Side-chain changes in a nanobody directed at an MGMT family protein

The site on this MGMT family protein from the TACK group posed a problem of mixed chemistry. Aromatic and aliphatic side chains on a helical stretch and nearby loops offered a nonpolar surface, but glutamate, lysine and arginine lay among them. A binder had to cover the former while leaving the charged groups access to water or a polar partner. All structures and binding effects described here were computed, not measured.

Target sequence: MPLLVYQIKEGKIRRAKIEDYIEIVSAILQLIPEGRVSSYGSIAKALNVNPKLIGKIMKLNKHPIVYPCHRIIKSDGKIGGYSGPGGQKFKKMLLEFEGVKILKNDRVDLESFIDINDLCR

Starting nanobody sequence: QVQLVESGGGLVQAGGSLRLSCAASGSTSSAYPMGWYRQAPGKQREVVATSYLTGSTNYADSVKGRFTISRDNDKNTVDLQMNNLKPEDTADYYCRALFIDSDGSFDDYWGQGTQVTVSS

A model of the two together, with the target as the first chain:
Amino acid sequence: MPLLVYQIKEGKIRRAKIEDYIEIVSAILQLIPEGRVSSYGSIAKALNVNPKLIGKIMKLNKHPIVYPCHRIIKSDGKIGGYSGPGGQKFKKMLLEFEGVKILKNDRVDLESFIDINDLCR
Amino acid sequence: QVQLVESGGGLVQAGGSLRLSCAASGSTSSAYPMGWYRQAPGKQREVVATSYLTGSTNYADSVKGRFTISRDNDKNTVDLQMNNLKPEDTADYYCRALFIDSDGSFDDYWGQGTQVTVSS
Repeated sequence: MPLLVYQIKEGKIRRAKIEDYIEIVSAILQLIPEGRVSSYGSIAKALNVNPKLIGKIMKLNKHPIVYPCHRIIKSDGKIGGYSGPGGQKFKKMLLEFEGVKILKNDRVDLESFIDINDLCR
Repeated sequence: QVQLVESGGGLVQAGGSLRLSCAASGSTSSAYPMGWYRQAPGKQREVVATSYLTGSTNYADSVKGRFTISRDNDKNTVDLQMNNLKPEDTADYYCRALFIDSDGSFDDYWGQGTQVTVSS
């Protein structure tokens, strides 16, 4: 079932557009505290969308510190890409700055992982 | 090149306060995040507080409500106000900053550390 949006001023319901997904994903990103990470799959499950859509939305993030997309990793535990300055190397450094333990092969220690669905309680 | 210089450490009684200061010199741009870390004897270094250029802050659970981080982007300084100090806060405290240069490269700097000792 697609995400629906209630337009308060218009008093009507419509299907979500990419801009609406950007807004809700941005809000979800702010729930991930410093020192923790989540995955594209976790967000995709919470929104009932394809994980590739979440990846696309992360590339559109124009305010990466306010909306901390560096805290989103791949489901296999690998850090993944970063569209901000410095690329994946900077994403890794920023995660380490925040206290996330990075193992060999750029995998994040599972102790740092949180499931978005557990935060929505 | 950038240097981070900490000050304000020392000996204090439990329940007391200290203010740590960290000044970055030699930089032409603001640090993306600046923060304070600490390392107690025999323990791993841990993040205490982080201040981002956007004004966002974060704190370790063990210091929330007692410590306050503040920064001055014009001076590239970051301070840590430590209130209601406990013996568990005894550690070497380090300033850290990540700088992004105009060409998109970045640098990771650490200060030399300042000792905080909290006696009971």

Residues were numbered sequentially along each chain, without an antibody numbering scheme. All mutations were in the nanobody. Each round was built on and compared with the reference, the best design up to that point.

Round 1 tested Ile100Leu in CDR3, where the isoleucine lay against target Pro85 and Phe90. The mutation was predicted to impair binding. No reliable binding geometry emerged, so contacts could not explain why moving a methyl branch mattered in this background. The starting design remained the reference.

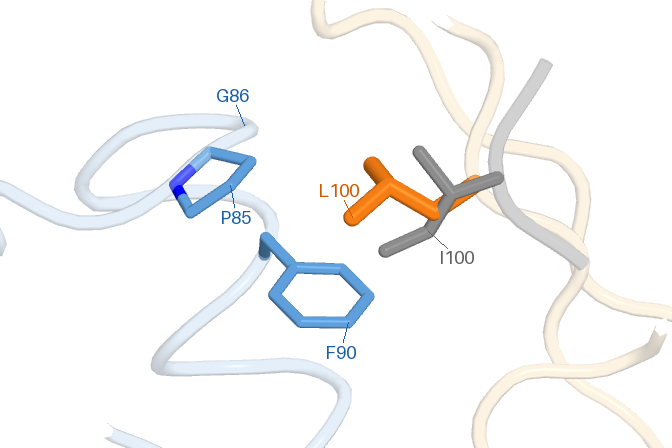
Ile100Leu near target Pro85, Gly86 and Phe90, with the old side chain gray, the new one orange and target residues blue. In every panel, a dashed line is a polar contact in that particular model; the text goes by what most predictions agree on, which may be fewer bonds.

Round 2 introduced Phe106Pro, replacing a CDR3 ring that touched target Gly86, Lys89, Phe90 and Met93. Predicted affinity increased greatly, and the variant became the reference. Proline kept all of these partners, while nanobody Tyr32 gained target Pro85, and nanobody Pro33 and Tyr52 reached target Leu94. A compact residue that restricts the backbone may have steadied CDR3 and let the neighboring loops settle closer.

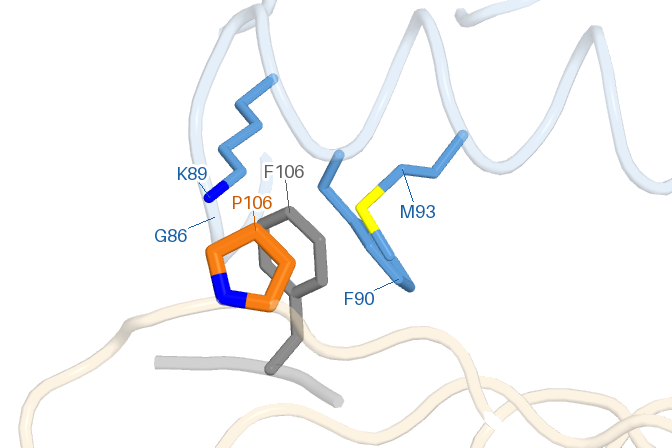
Phe106Pro with target Gly86, Lys89, Phe90 and Met93.

In round 3, Ile100Thr altered the side chain resting on target Pro85 and Phe90. The result was a large predicted loss, and the nanobody could not be placed with confidence. Threonine keeps the branching of isoleucine but is smaller and carries a hydroxyl, which probably suited these nonpolar rings poorly.

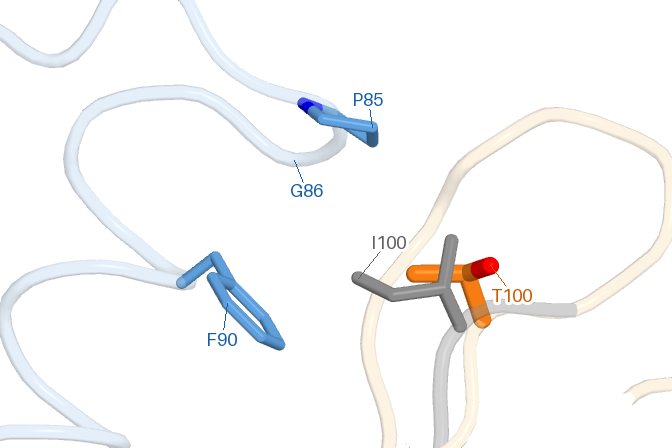
Ile100Thr with target Pro85, Gly86 and Phe90.

Round 4 made Asp108Asn at a CDR3 residue in contact with target Met93. The predicted effect was negative. Asparagine still touched Met93, and nanobody Thr54 gained target Val66. However, nanobody Tyr32 left target Pro85, Tyr37 stopped packing against target Phe97, and Thr50 lost its hydrogen bond to target Glu34. The carboxylate may have helped position the loop, although the local contact did not show how.

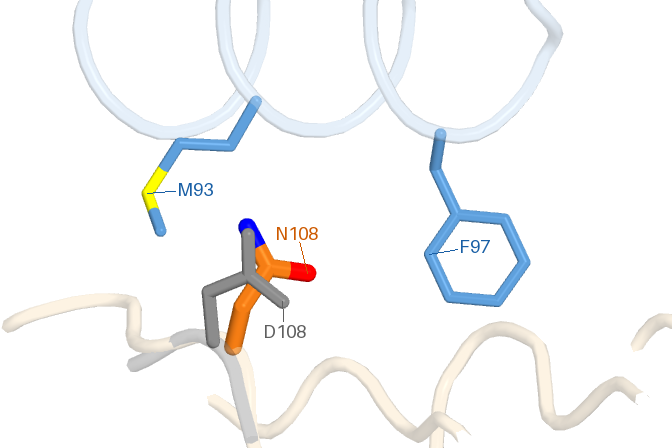
Asp108Asn with target Met93 and Phe97.

Round 5 tested Ile100Trp, again at the contact with target Pro85 and Phe90. This was predicted to destabilize the complex severely. Tryptophan kept both partners and added target Gly86, but nanobody Pro106 lost that glycine, while Tyr32 and Tyr52 lost target Pro85 and Leu94, respectively. The bulky indole seemed to make its contacts at the expense of its neighbors.

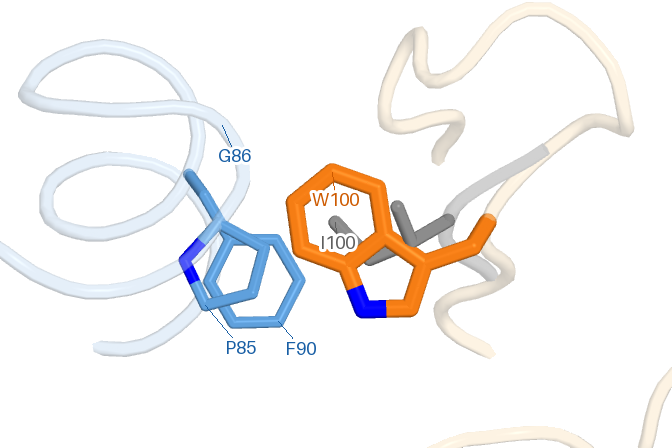
Ile100Trp with target Pro85, Gly86 and Phe90.

Round 6 applied Pro106Ala to the proline that met target Gly86, Lys89, Phe90 and Met93. Predicted affinity decreased. Alanine retained Phe90 and Met93 and formed a backbone hydrogen bond to Lys89, and nanobody Thr54 gained target Val66, but packing against Gly86 and Lys89 disappeared. Small size alone was apparently not enough, which suggested that the proline ring contributed surface, rigidity or both.

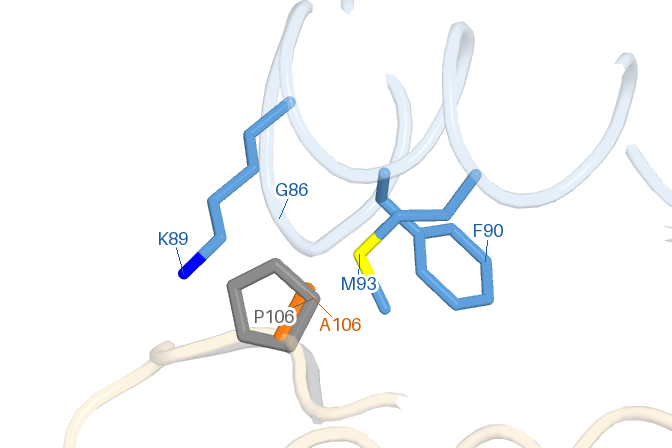
Pro106Ala with target Gly86, Lys89, Phe90 and Met93.

Round 7 turned to CDR2 with Tyr52Pro. The tyrosine lay against target Glu34, Ile65 and Leu94 and hydrogen-bonded to target Glu98. The mutation was predicted to impair binding. Proline made no persistent contact with the target, and packing was also lost between nanobody Tyr37 and target Phe97 and between nanobody Thr54 and target Ile65. Tyrosine probably suited this mixed surface by supplying both a broad ring and a hydroxyl.

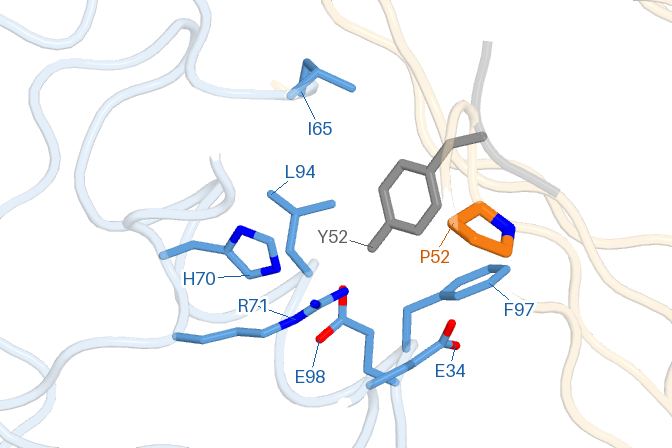
Tyr52Pro with target Glu34, Ile65, His70, Arg71, Leu94, Phe97 and Glu98.

Round 8 examined Arg96Ser at the base of CDR3, where the arginine leaned on target Phe97. The predicted effect was strongly negative, and the model gave no dependable binding mode. Arginine can lay its long chain and flat guanidinium group against an aromatic ring, and serine was probably too short to substitute.

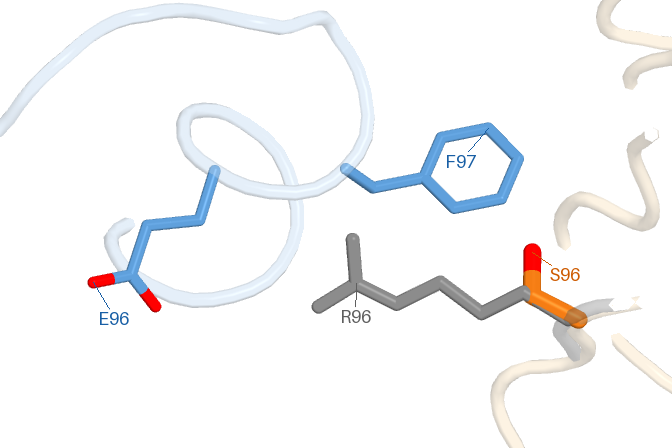
Arg96Ser, overlaid on the earlier design's pose, with target Glu96 and Phe97.

Round 9 combined Met34Ile + Arg96Met. Nanobody Met34 in CDR1 only grazed target Phe97, whereas Arg96 rested against it. The pair was predicted to impair binding severely, and no trustworthy placement was found. This was consistent with a need for arginine at position 96, but the effect could not be separated from that of the CDR1 mutation.

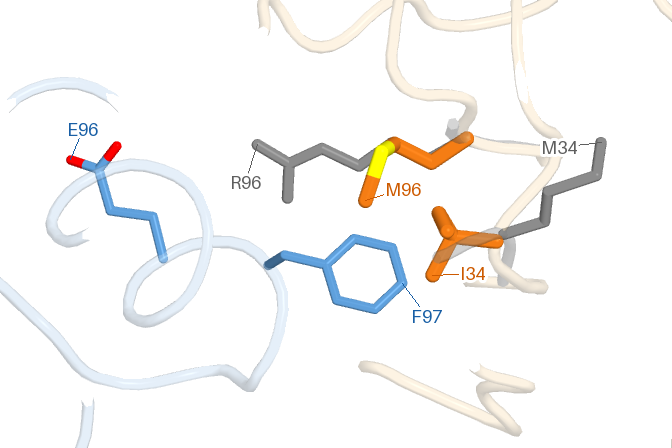
Met34Ile + Arg96Met, overlaid on the earlier design's pose, with target Glu96 and Phe97.

Round 10 paired Pro33Ala + Ile100Phe. The CDR1 proline touched target Leu94 and Phe97, and the isoleucine touched target Pro85 and Phe90. The pair gave a predicted gain and was carried into the reference. Ala33 kept only Phe97, while Phe100 kept both partners. Nanobody Tyr32 exchanged target Pro85 for Leu94, Tyr52 reached target Phe97, and Arg96 formed a hydrogen bond to the backbone of target Glu96. The nanobody may have seated itself better around the helix, but neither mutation could be credited alone.

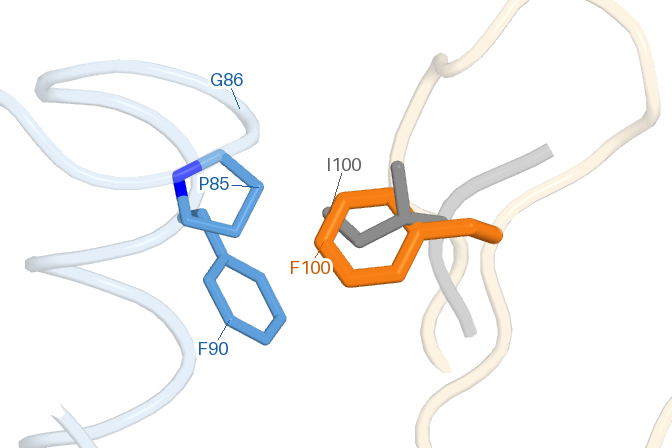
Ile100Phe with target Pro85, Gly86 and Phe90.

In round 11, Phe100Pro replaced the aromatic ring lying on target Pro85 and Phe90. Predicted affinity decreased sharply, and the binding geometry became uncertain. Proline may have lacked the reach to cover these residues or forced an unsuitable bend in CDR3.

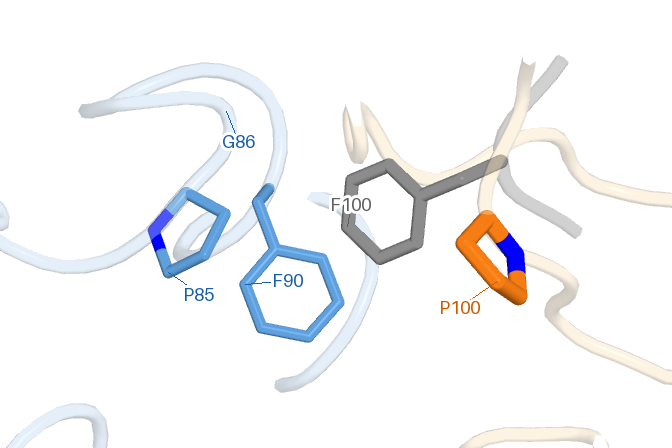
Phe100Pro with target Pro85, Gly86 and Phe90.

Round 12 tested Phe100Leu at the same contact with target Pro85 and Phe90. The mutation was predicted to improve binding, and the variant became the reference. Leucine touched the same residues, so the contacts did not explain the gain. Leucine had been unfavorable relative to isoleucine in round 1, before Pro106 and Ala33 were present, suggesting that its fit depended on the surrounding loops.

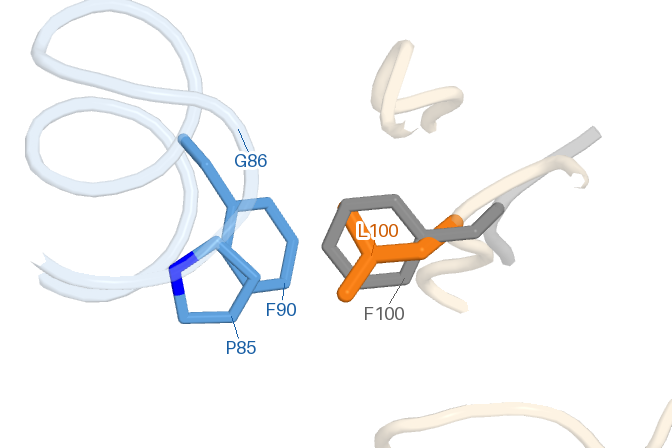
Phe100Leu with target Pro85, Gly86 and Phe90.

Round 13 combined Tyr52Phe + Pro106Phe. The tyrosine contacted target Ile65, Leu94 and Phe97 and hydrogen-bonded to target Glu98, while the proline touched target Gly86, Lys89, Phe90 and Met93. A large predicted loss followed, with no well-defined binding mode. The pair removed the hydroxyl and reversed the favorable mutation of round 2. That reversal might have sufficed, so the value of the hydroxyl remained unresolved.

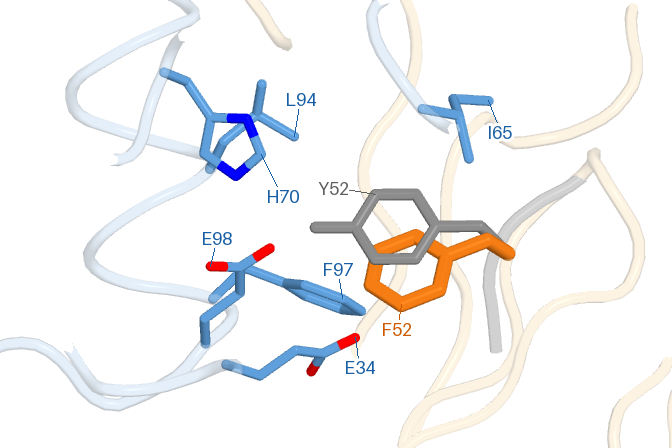
Tyr52Phe, overlaid on the earlier design's pose, with target Glu34, Ile65, His70, Leu94, Phe97 and Glu98.

Round 14 introduced Pro106Asp at the residue facing target Gly86, Lys89, Phe90 and Met93. It was predicted to destabilize the complex greatly, and the model could not settle on a placement. Although the lysine offered an opposite charge, aspartate probably fitted poorly beside Phe90 and Met93, and it gave up the backbone restraint of proline.

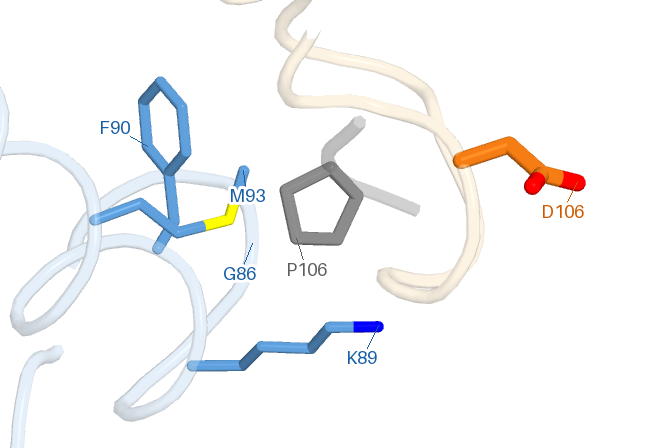
Pro106Asp, overlaid on the earlier design's pose, with target Gly86, Lys89, Phe90 and Met93.

Round 15 made Ser56Val at a CDR2 position that had no lasting contact with the target. The predicted effect was positive, and valine was retained in the reference. It packed against target Ile65 and Val66. Nanobody Tyr32 regained target Pro85 and Thr50 gained packing with target Glu34, although Pro106 lost target Gly86. The branched hydrocarbon probably helped by covering a nonpolar loop patch that serine had left unused.

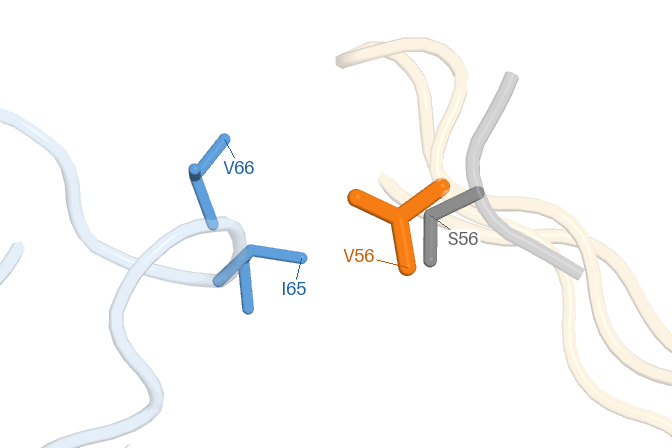
Ser56Val with target Ile65 and Val66.

Round 16 tested Ala33Leu, where the CDR1 methyl group touched target Phe97. The outcome was a predicted loss. Leucine still met Phe97, but nanobody Tyr52 lost that ring, Val56 lost target Val66, and Arg96 lost its hydrogen bond to the backbone of target Glu96. The larger side chain likely held its neighbors away from the target.

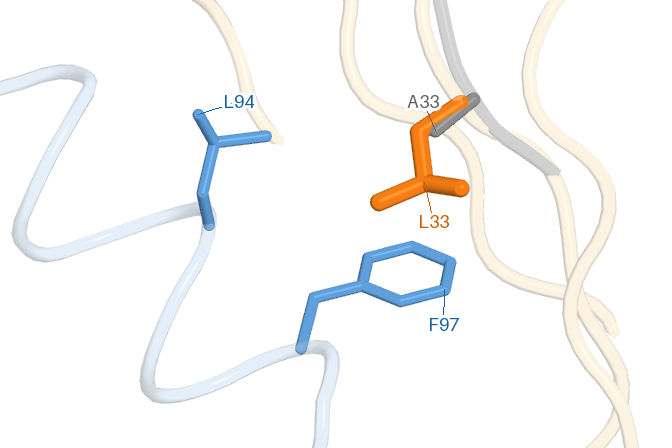
Ala33Leu with target Leu94 and Phe97.

Round 17 applied Phe99Thr to a CDR3 residue that only brushed target Phe90. Predicted affinity was essentially unchanged, and the reference kept its phenylalanine. Threonine was just as peripheral, suggesting that this side chain contributed little to the interface.

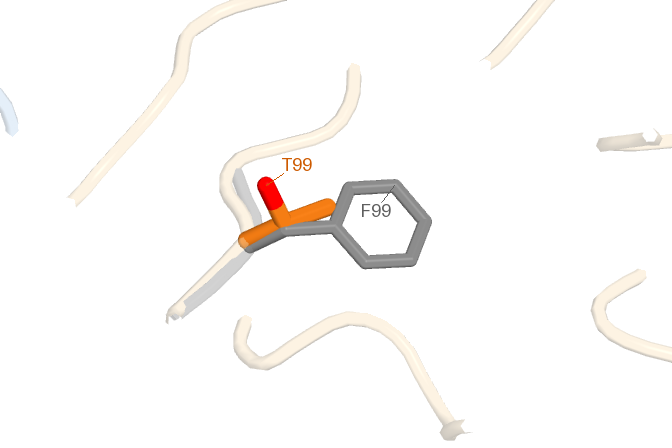
Phe99Thr, with no target residue close enough to be drawn.

Round 18 paired Gly35Ile + Asn58Ser. The CDR1 glycine made marginal contact with target Phe97, and the CDR2 asparagine both touched and hydrogen-bonded to target Glu34. The pair was predicted to impair binding severely. Ile35 packed against Phe97, but nanobody Tyr37 and Tyr52 stopped doing so, and Tyr52 also lost target Leu94. Ser58 touched Glu34 without the hydrogen bond, while Tyr52 gained one to that glutamate. Crowding at Phe97 and the shorter polar side chain were both plausible causes and could not be told apart.

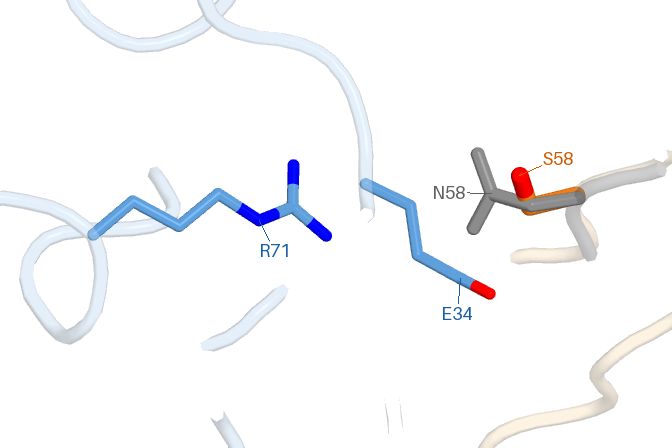
Asn58Ser with target Glu34 and Arg71.

The best design overall was that of round 15, carrying Pro33Ala + Ser56Val + Ile100Leu + Phe106Pro relative to the start. Its interface was modelled with confidence, and its predicted affinity was far higher than that of the starting nanobody.

Final nanobody sequence: QVQLVESGGGLVQAGGSLRLSCAASGSTSSAYAMGWYRQAPGKQREVVATSYLTGVTNYADSVKGRFTISRDNDKNTVDLQMNNLKPEDTADYYCRALFLDSDGSPDDYWGQGTQVTVSS

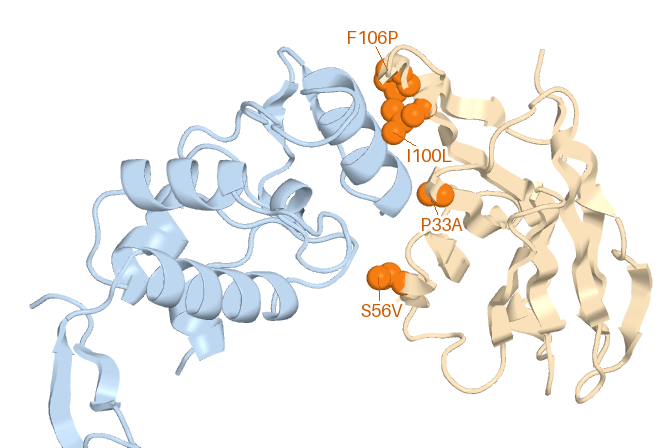
The whole final complex, with the target pale blue, the nanobody pale orange and side chains that differ from the start as orange spheres.

Taken together, the predictions favored close nonpolar coverage of target Phe90, Met93, Leu94 and Phe97 and of the adjoining loops. Nanobody Leu98 spanned those helical residues and Tyr32 bridged the helix and loops, although neither was varied. The preferred side chains elsewhere were proline at 106 against target Lys89, Phe90 and Met93, valine at 56 against target Ile65 and Val66, and a medium-sized hydrophobic residue at 100 against target Pro85 and Phe90. Leucine served best there in the background containing Ala33 and Pro106.

The predictions also favored keeping residues that combined packing with polar contacts, notably nanobody Tyr52 with target Glu98 and Arg96 with target Phe97 and the Glu96 backbone. Nanobody Tyr37 hydrogen-bonded to the target Phe97 backbone, and Thr50 and Asn58 to target Glu34, though their individual contributions were not isolated. Aspartate was preferred to asparagine at 108, while position 99 tolerated threonine. The changes to avoid were added bulk at 33 and possibly 35, threonine, proline or tryptophan at 100, and the tested replacements of Tyr52, Arg96 and Pro106. A new contact was of little predicted use when it came at the cost of those already surrounding it.